Designing a minibinder against a Moraxella RES domain-containing protein

The target is a RES domain-containing protein from Moraxella.

Target sequence: MKGIHATIAYHAKNINKNGFIVPQENSGKAGRGLYFWNYESNRKNALELSKQWWDFALNKANLYDKNQDCSLVQYDCEIHIPEQELLDFVGDIALYEAFLDAYPIGLYDEATYGAKLDDFINVLERISDQQFSVCRMNLSVPNLRKVPFANAFPAFIIKKPIDIFIKECLNS

Starting binder: MRRRFYFGPFDSEEEFIRYLERLLREVRRSTSPEDRAELIRAFIKAAIEFARDPYPTFSEPNRKKALSLFREMFPELFYR

Computed backbone of the complex, before any changes:
Amino acid sequence: MKGIHATIAYHAKNINKNGFIVPQENSGKAGRGLYFWNYESNRKNALELSKQWWDFALNKANLYDKNQDCSLVQYDCEIHIPEQELLDFVGDIALYEAFLDAYPIGLYDEATYGAKLDDFINVLERISDQQFSVCRMNLSVPNLRKVPFANAFPAFIIKKPIDIFIKECLNS
Amino acid sequence: MRRRFYFGPFDSEEEFIRYLERLLREVRRSTSPEDRAELIRAFIKAAIEFARDPYPTFSEPNRKKALSLFREMFPELFYR
Repeated sequence: MKGIHATIAYHAKNINKNGFIVPQENSGKAGRGLYFWNYESNRKNALELSKQWWDFALNKANLYDKNQDCSLVQYDCEIHIPEQELLDFVGDIALYEAFLDAYPIGLYDEATYGAKLDDFINVLERISDQQFSVCRMNLSVPNLRKVPFANAFPAFIIKKPIDIFIKECLNS
Repeated sequence: MRRRFYFGPFDSEEEFIRYLERLLREVRRSTSPEDRAELIRAFIKAAIEFARDPYPTFSEPNRKKALSLFREMFPELFYR
């Protein structure tokens, strides 16, 4: 699977020195993990999505310390995992609908759905005696509403330590 | 559309085990994407109910049997 991770230059220093570290705490809309915009052939679209997310994180959500070097850094990465370690909510609509049946829209606070997804994954791991290292999910970028029929795009979220191959590091 | 399999309240752990045994038979019979989708939803509801009990409500033999049934169904539903 190929994907783009965007961050700030301050954090990129640690990634360049020590590699990626998988967060064990809630890190975004799909729960804990490392977030990548998934692409197959359209790298340009994934680069744009990651740039738009970085801009939102920096200028609207204030997620970065503005006293640090907040220049955009983009990592073009590739991962290879066994098929059994992938939970694909994009390619498997039955799995996605089963999640929504377990956690119906309108019954829970929207902000809790990342943690609910992590709980759902933990249940599946316990029942199957398997580990799911990657989740694939459609995610939105705030303020990116240029596509009339879609406002969410494929992402993969690395939930557990795996080998991440950095193909290219792009500094703006 | 209403689901073909629903998860209801069970009066006993034996009822829950019989439900899982029926579900496994339907999983093994299934040949269509629509059946697979319904069976995944039923499997997940049963799995969540079983897993969210902070204290076992099952005897040890029945708890082991339930886990065995879930693990028999999982590859049929998710690996194809």

All structures and outcomes here are computed rather than measured, with each effect inferred by comparing predicted interfaces.

We begin by swapping the binder's Met1 to Gly, Lys45 to Arg and Ala51 to Val. Only Ala51 has a steady contact, with the target's Val123. With these swaps in place, predicted binding is stronger, and this design becomes the baseline. Arg45 forms a salt bridge with the target's Asp101, while the bulkier Val51 adds its Arg126. Either could account for the gain.

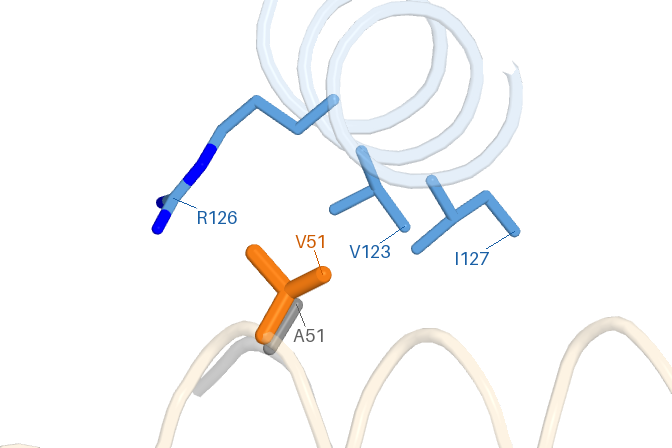
Ala51 to Val near the target's Val123, Arg126 and Ile127, with the old side chain gray, the new one orange and target residues blue. Throughout, dashed lines are the polar contacts of just the one model drawn; the discussion ignores those that don't recur across predictions.

Next come Ile40 to Phe, Arg71 to Lys and Phe74 to Trp. On the target, Ile40 touches Ala94, Arg71 hydrogen-bonds to the Arg126 and Ile127 backbone, and Phe74 meets Ser128 and Phe132. These swaps should make binding about the same, so the baseline stays. Both larger rings reach more target surface, and Lys71 trades the backbone bonds for a salt bridge to the target's Asp129. The binder's Arg80 replaces Arg36 as partner to the target's Asp92. Gains and losses may cancel.

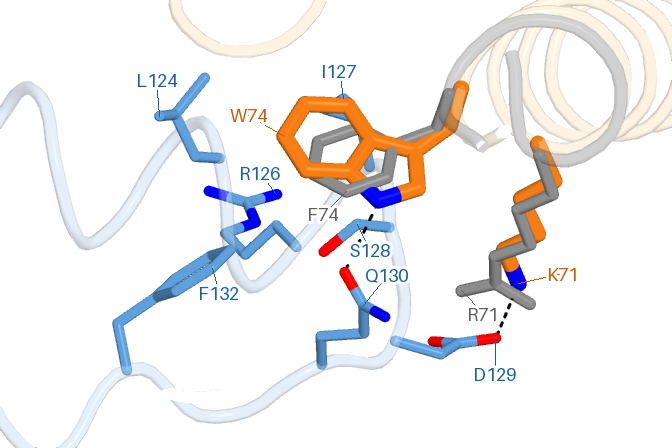
Phe74 to Trp and Arg71 to Lys, with the target's Leu124, Arg126 through Gln130, and Phe132.

Now Ala37, which grazes the target's Ala94, goes to Tyr, as does Arg45, the partner of its Asp101. The predicted outcome against the baseline is a large loss. No reliable pose emerges, so crowding and a lost charge pair are only possible explanations.

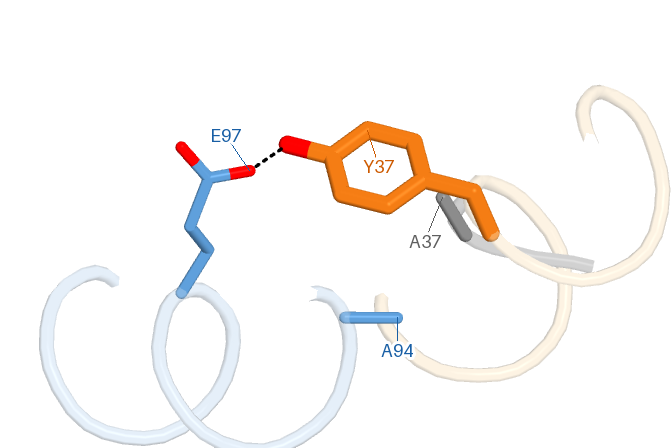
Ala37 to Tyr beside the target's Ala94 and Glu97.

Another design combines Ile40 to Phe, Arg45 to Tyr and Phe74 to Met, at positions facing the target's Ala94, Asp101 and Phe132 respectively. In this variant, modelled recognition is far poorer than in the baseline, and the pose is uncertain. Phe40 was tolerated earlier, so suspicion falls on Tyr45 and Met74.

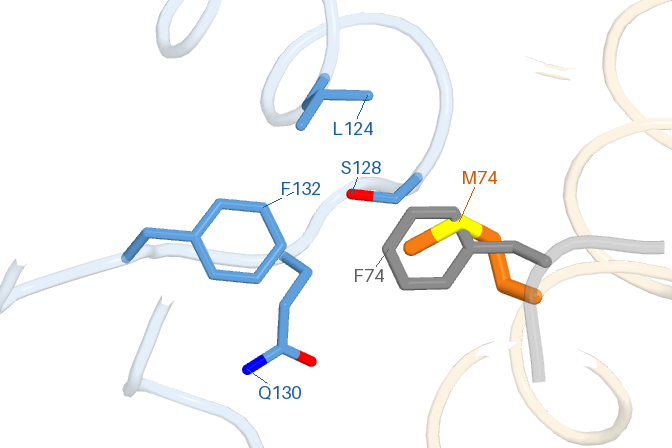
Phe74 to Met near the target's Leu124, Ser128, Gln130 and Phe132.

Consider Ile40 to Arg with Arg71 to Glu. Ile40 rests on the target's Ala94, and Arg71 bonds to target backbone beside Asp129. The model suggests that this leaves affinity far lower, without a dependable pose. Plausibly, a charge suits the nonpolar site poorly, and Glu71 repels the target's Asp129.

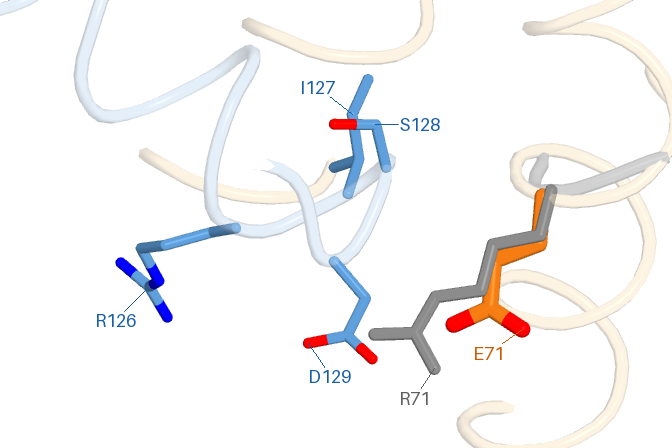
Arg71 to Glu beside the target's Arg126 through Asp129.

The swaps Ile44 to Ala and Ala47 to Gly shrink side chains that touch the target's Phe120 and Leu124, and its Ile127, respectively. With both in place, predicted binding is far weaker than for the baseline. The binder cannot be placed confidently, perhaps because too little hydrophobic bulk remains to cover this patch.

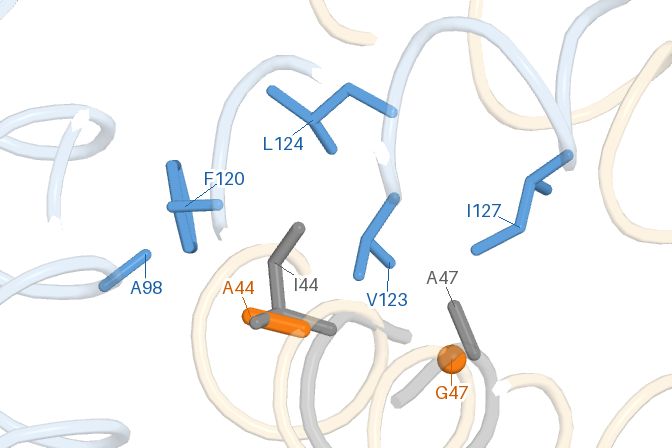
Ile44 to Ala and Ala47 to Gly, with the target's Ala98, Phe120, Val123, Leu124 and Ile127.

We then take Ile40 to Val and Tyr55 to Glu. Ile40 contacts the target's Ala94, while Tyr55 has no steady partner. Adding these swaps should make binding tighter, and this becomes the baseline. Val40 keeps the contact and Glu55 makes no steady one, so the contacts do not explain the gain.

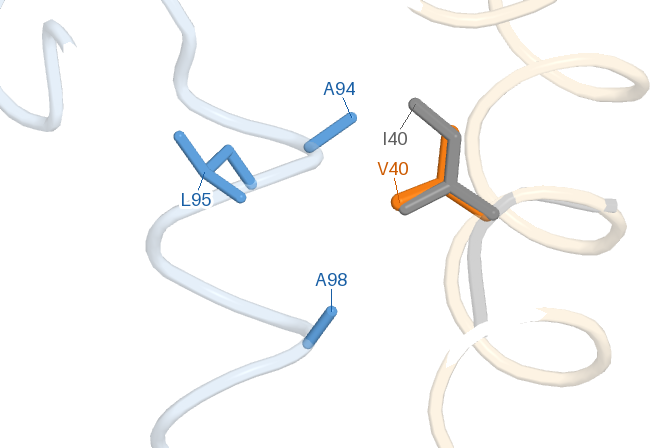
Ile40 to Val near the target's Ala94, Leu95 and Ala98.

Next, Arg36, salt-bridged to the target's Asp92, goes to Leu, and Val40, on its Ala94, returns to Ile. The computed outcome against the baseline is a large loss. Ile40 still meets that alanine, but Leu36 has no steady contact. Since earlier baselines carried Ile40, the missing salt bridge is the likelier cause.

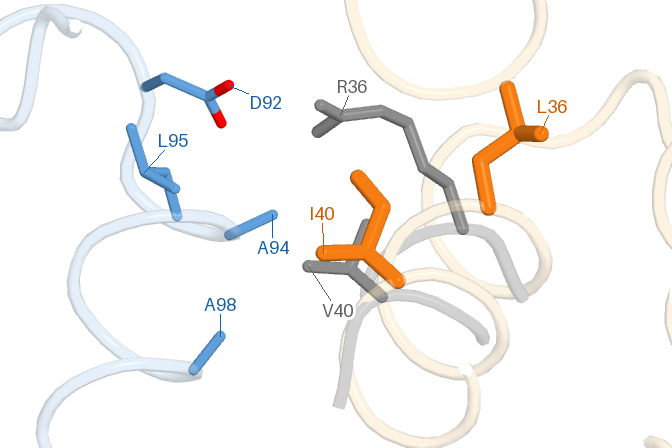
Val40 to Ile and Arg36 to Leu, with the target's Asp92, Ala94, Leu95 and Ala98.

Now take Val51 to Leu, Arg52 to Glu and Arg71 to Thr. On the target, Val51 touches Val123 and Arg126, Arg52 bonds to Tyr103 and Asp119, and Arg71 holds the backbone. In this variant, predicted recognition is far poorer. Leu51 adds the target's Ile127, but Glu52 loses its partners and Thr71 barely reaches the surface. The lost polar bonds probably outweigh the extra packing.

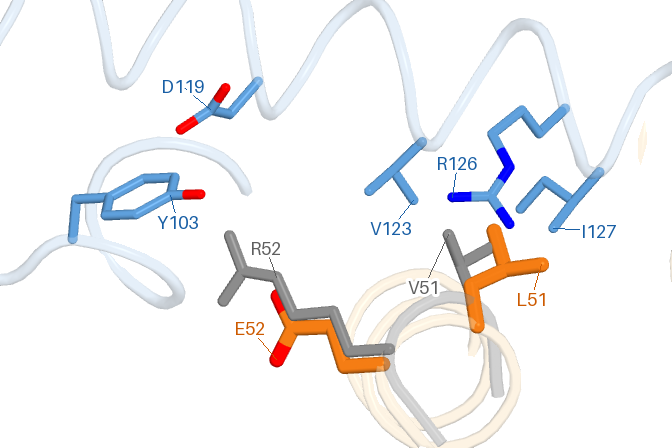
Val51 to Leu and Arg52 to Glu, with the target's Tyr103, Asp119, Val123, Arg126 and Ile127.

The swaps Arg41 to Phe, Phe43 to His and Ile48 to Leu alter residues lying against the target's Ala98, Ile127 and Val123 respectively. The model suggests that they leave affinity far below the baseline. No trustworthy pose remains, though polar His43 may cover an isoleucine less well than Phe does.

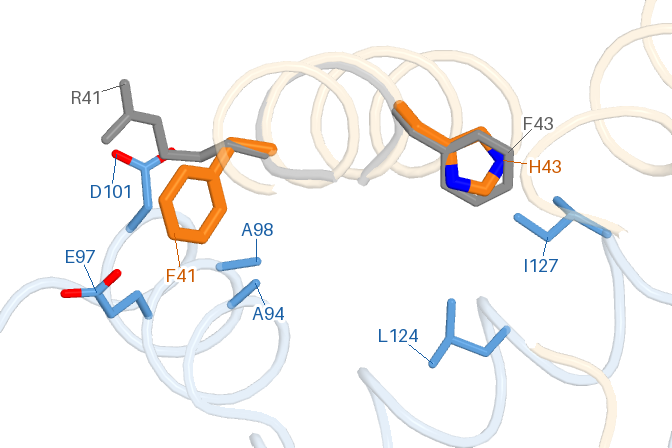
Arg41 to Phe and Phe43 to His, laid onto the earlier design's pose, with target residues including Ala98, Asp101 and Ile127.

Consider Gly8 to Pro, Ala47 to Gly and Pro54 to Leu. Only Ala47 steadily touches the target, at Ile127. With these in place, predicted binding is stronger, giving a new baseline. Pro8 and Leu54 make no steady contact, and Gly47 only brushes the surface. However, the binder's Glu55 now pairs with the target's Arg126, even as binder Arg63 and Arg71 approach that like charge. Removing a helical proline may help position Glu55. Because Gly47 is tolerated here, Ala44 probably drove the earlier loss.

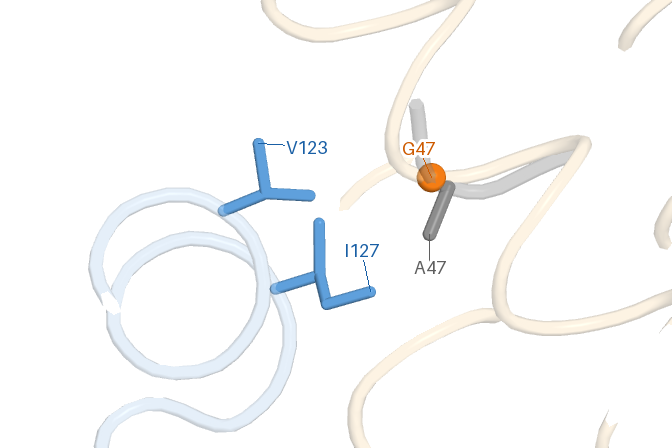
Ala47 to Gly beside the target's Val123 and Ile127.

Next are Val40 to Pro, Ile44 to Leu and Phe78 to Ala. Ile44 sits against the target's Ala98, Phe120 and Leu124, while the others graze its surface around Leu95. These swaps should make binding far weaker. Leu44 keeps only the alanine, Pro40 and Ala78 lose touch, and binder Arg36 and Arg52 lose their polar bonds. Side-chain shape at 44 may matter, and proline may distort the helix.

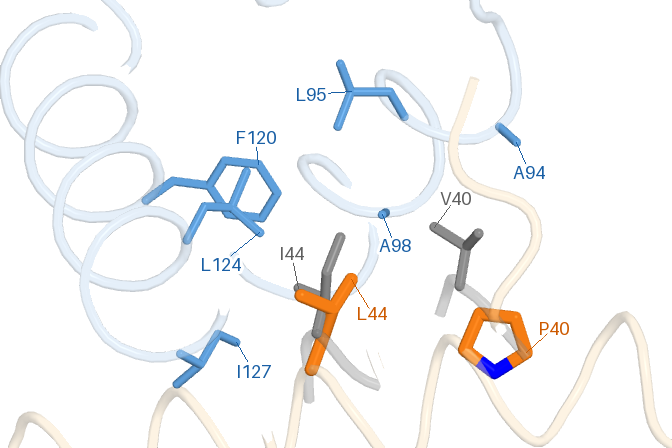
Ile44 to Leu and Val40 to Pro, with target residues including Ala94, Ala98, Phe120 and Leu124.

Another design carries Ala37 to Tyr, Phe43 to Arg and Phe74 to Lys. On the target, Ala37 skims Ala94, Phe43 covers Ile127, and Phe74 meets Ser128, Gln130 and Phe132. The predicted outcome against the baseline is a large loss. Tyr37 hydrogen-bonds to the target's Glu97, but the pose shifts, Arg43 scarcely touches and Lys74 disengages. Charged side chains probably replace these rings poorly.

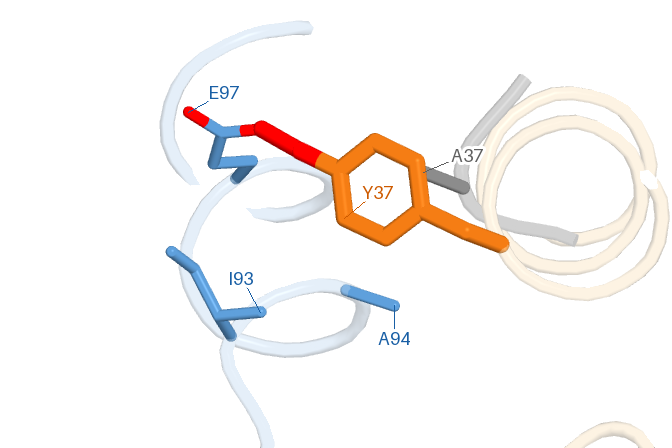
Ala37 to Tyr near the target's Ile93, Ala94 and Glu97.

We now swap Arg52 to Tyr, Leu67 to Ser and Arg71 to Phe. Arg52 bonds to the target's Tyr103, and the others engage its Arg126. In this variant, modelled recognition is about equal to the baseline, which stays. Ser67 loses contact, but Tyr52 bonds to the target's Asp119 backbone and Phe71 lies along its Ile127 through Asp129. New packing and less charge repulsion may offset the losses.

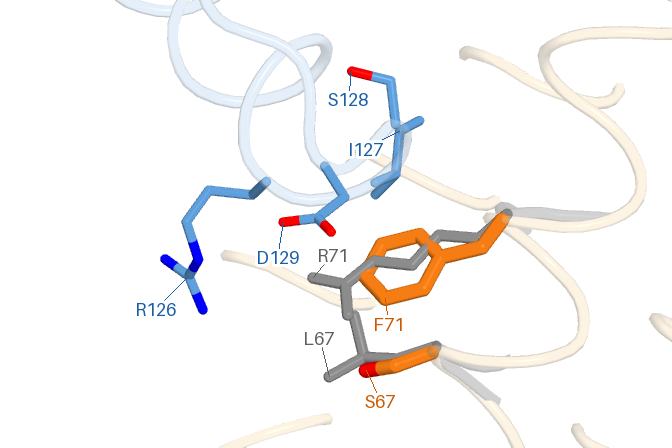
Arg71 to Phe and Leu67 to Ser, with the target's Arg126 through Asp129.

Take Arg71 to Pro, Met73 to Ile and Tyr79 to Gly. Arg71 and Tyr79 bond to the target's backbone at Arg126 and Gln84, while Met73 has no steady contact. The model suggests that these leave affinity lower. Pro71 still touches the target's Ser128 and Asp129, but both bonds vanish, and new backbone bonds from the binder's Arg80 apparently do not compensate. Proline and glycine may also weaken the helix.

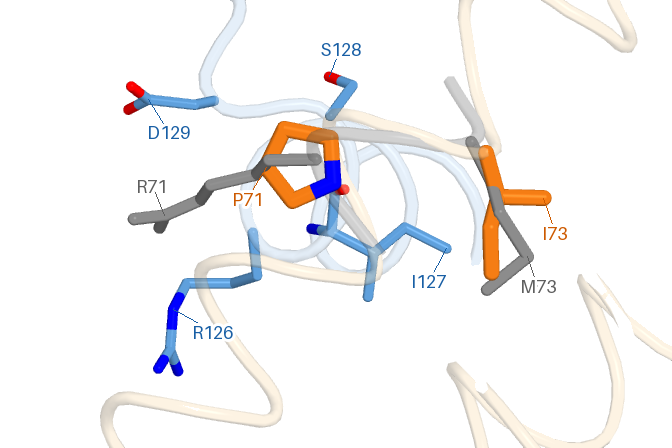
Arg71 to Pro and Met73 to Ile, with the target's Arg126 through Asp129.

Now come Arg41 to His, Glu55 to Leu and Phe74 to Met, whose target partners include Asp101, Arg126 and Phe132 respectively. With these in place, predicted binding is far weaker than for the baseline. His41 gains a hydrogen bond to the aspartate, but Leu55 cannot form a salt bridge and Met74 loses the target's Gln130. Losing the charge pair and the ring probably both cost something.

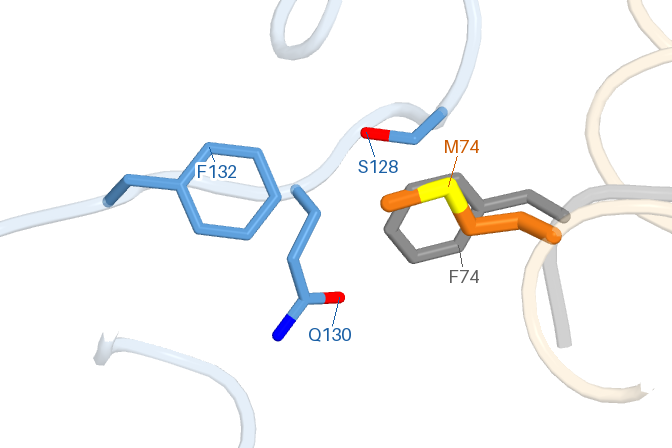
Phe74 to Met near the target's Ser128, Gln130 and Phe132.

The best design carries Met1 to Gly, Gly8 to Pro, Ile40 to Val, Lys45 to Arg, Ala47 to Gly, Ala51 to Val, Pro54 to Leu and Tyr55 to Glu. It is predicted to bind far better than the start, with a confidently modelled interface.

Final binder: GRRRFYFPPFDSEEEFIRYLERLLREVRRSTSPEDRAELVRAFIRAGIEFVRDLEPTFSEPNRKKALSLFREMFPELFYR

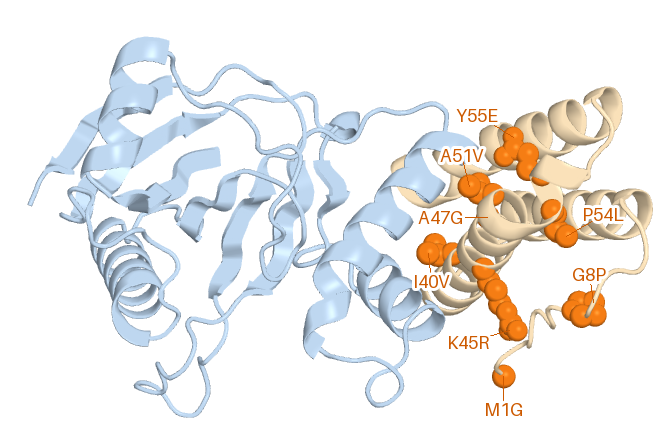
The whole final complex, with the target pale blue, the binder pale orange and side chains that differ from the start as orange spheres.

The predictions favor hydrophobic coverage of the target's Phe120, Val123, Leu124 and Ile127, supplied by binder Phe43, Ile44, Ile48, Val51 and Phe70, with an aromatic residue at 74 against the target's Phe132. Around this core, they favor binder Arg36 pairing with target Asp92, binder Glu55 with target Arg126, and binder Tyr79 bonding to target Gln84. Long or aromatic side chains appear acceptable at binder positions 52 and 71. Although swaps always came in groups, the predictions argue against shrinking or reshaping Ile44, putting charges at 40, 43 or 74, acids at 52 or 71, tyrosine at 37 or 45, and new prolines in the contacting helices.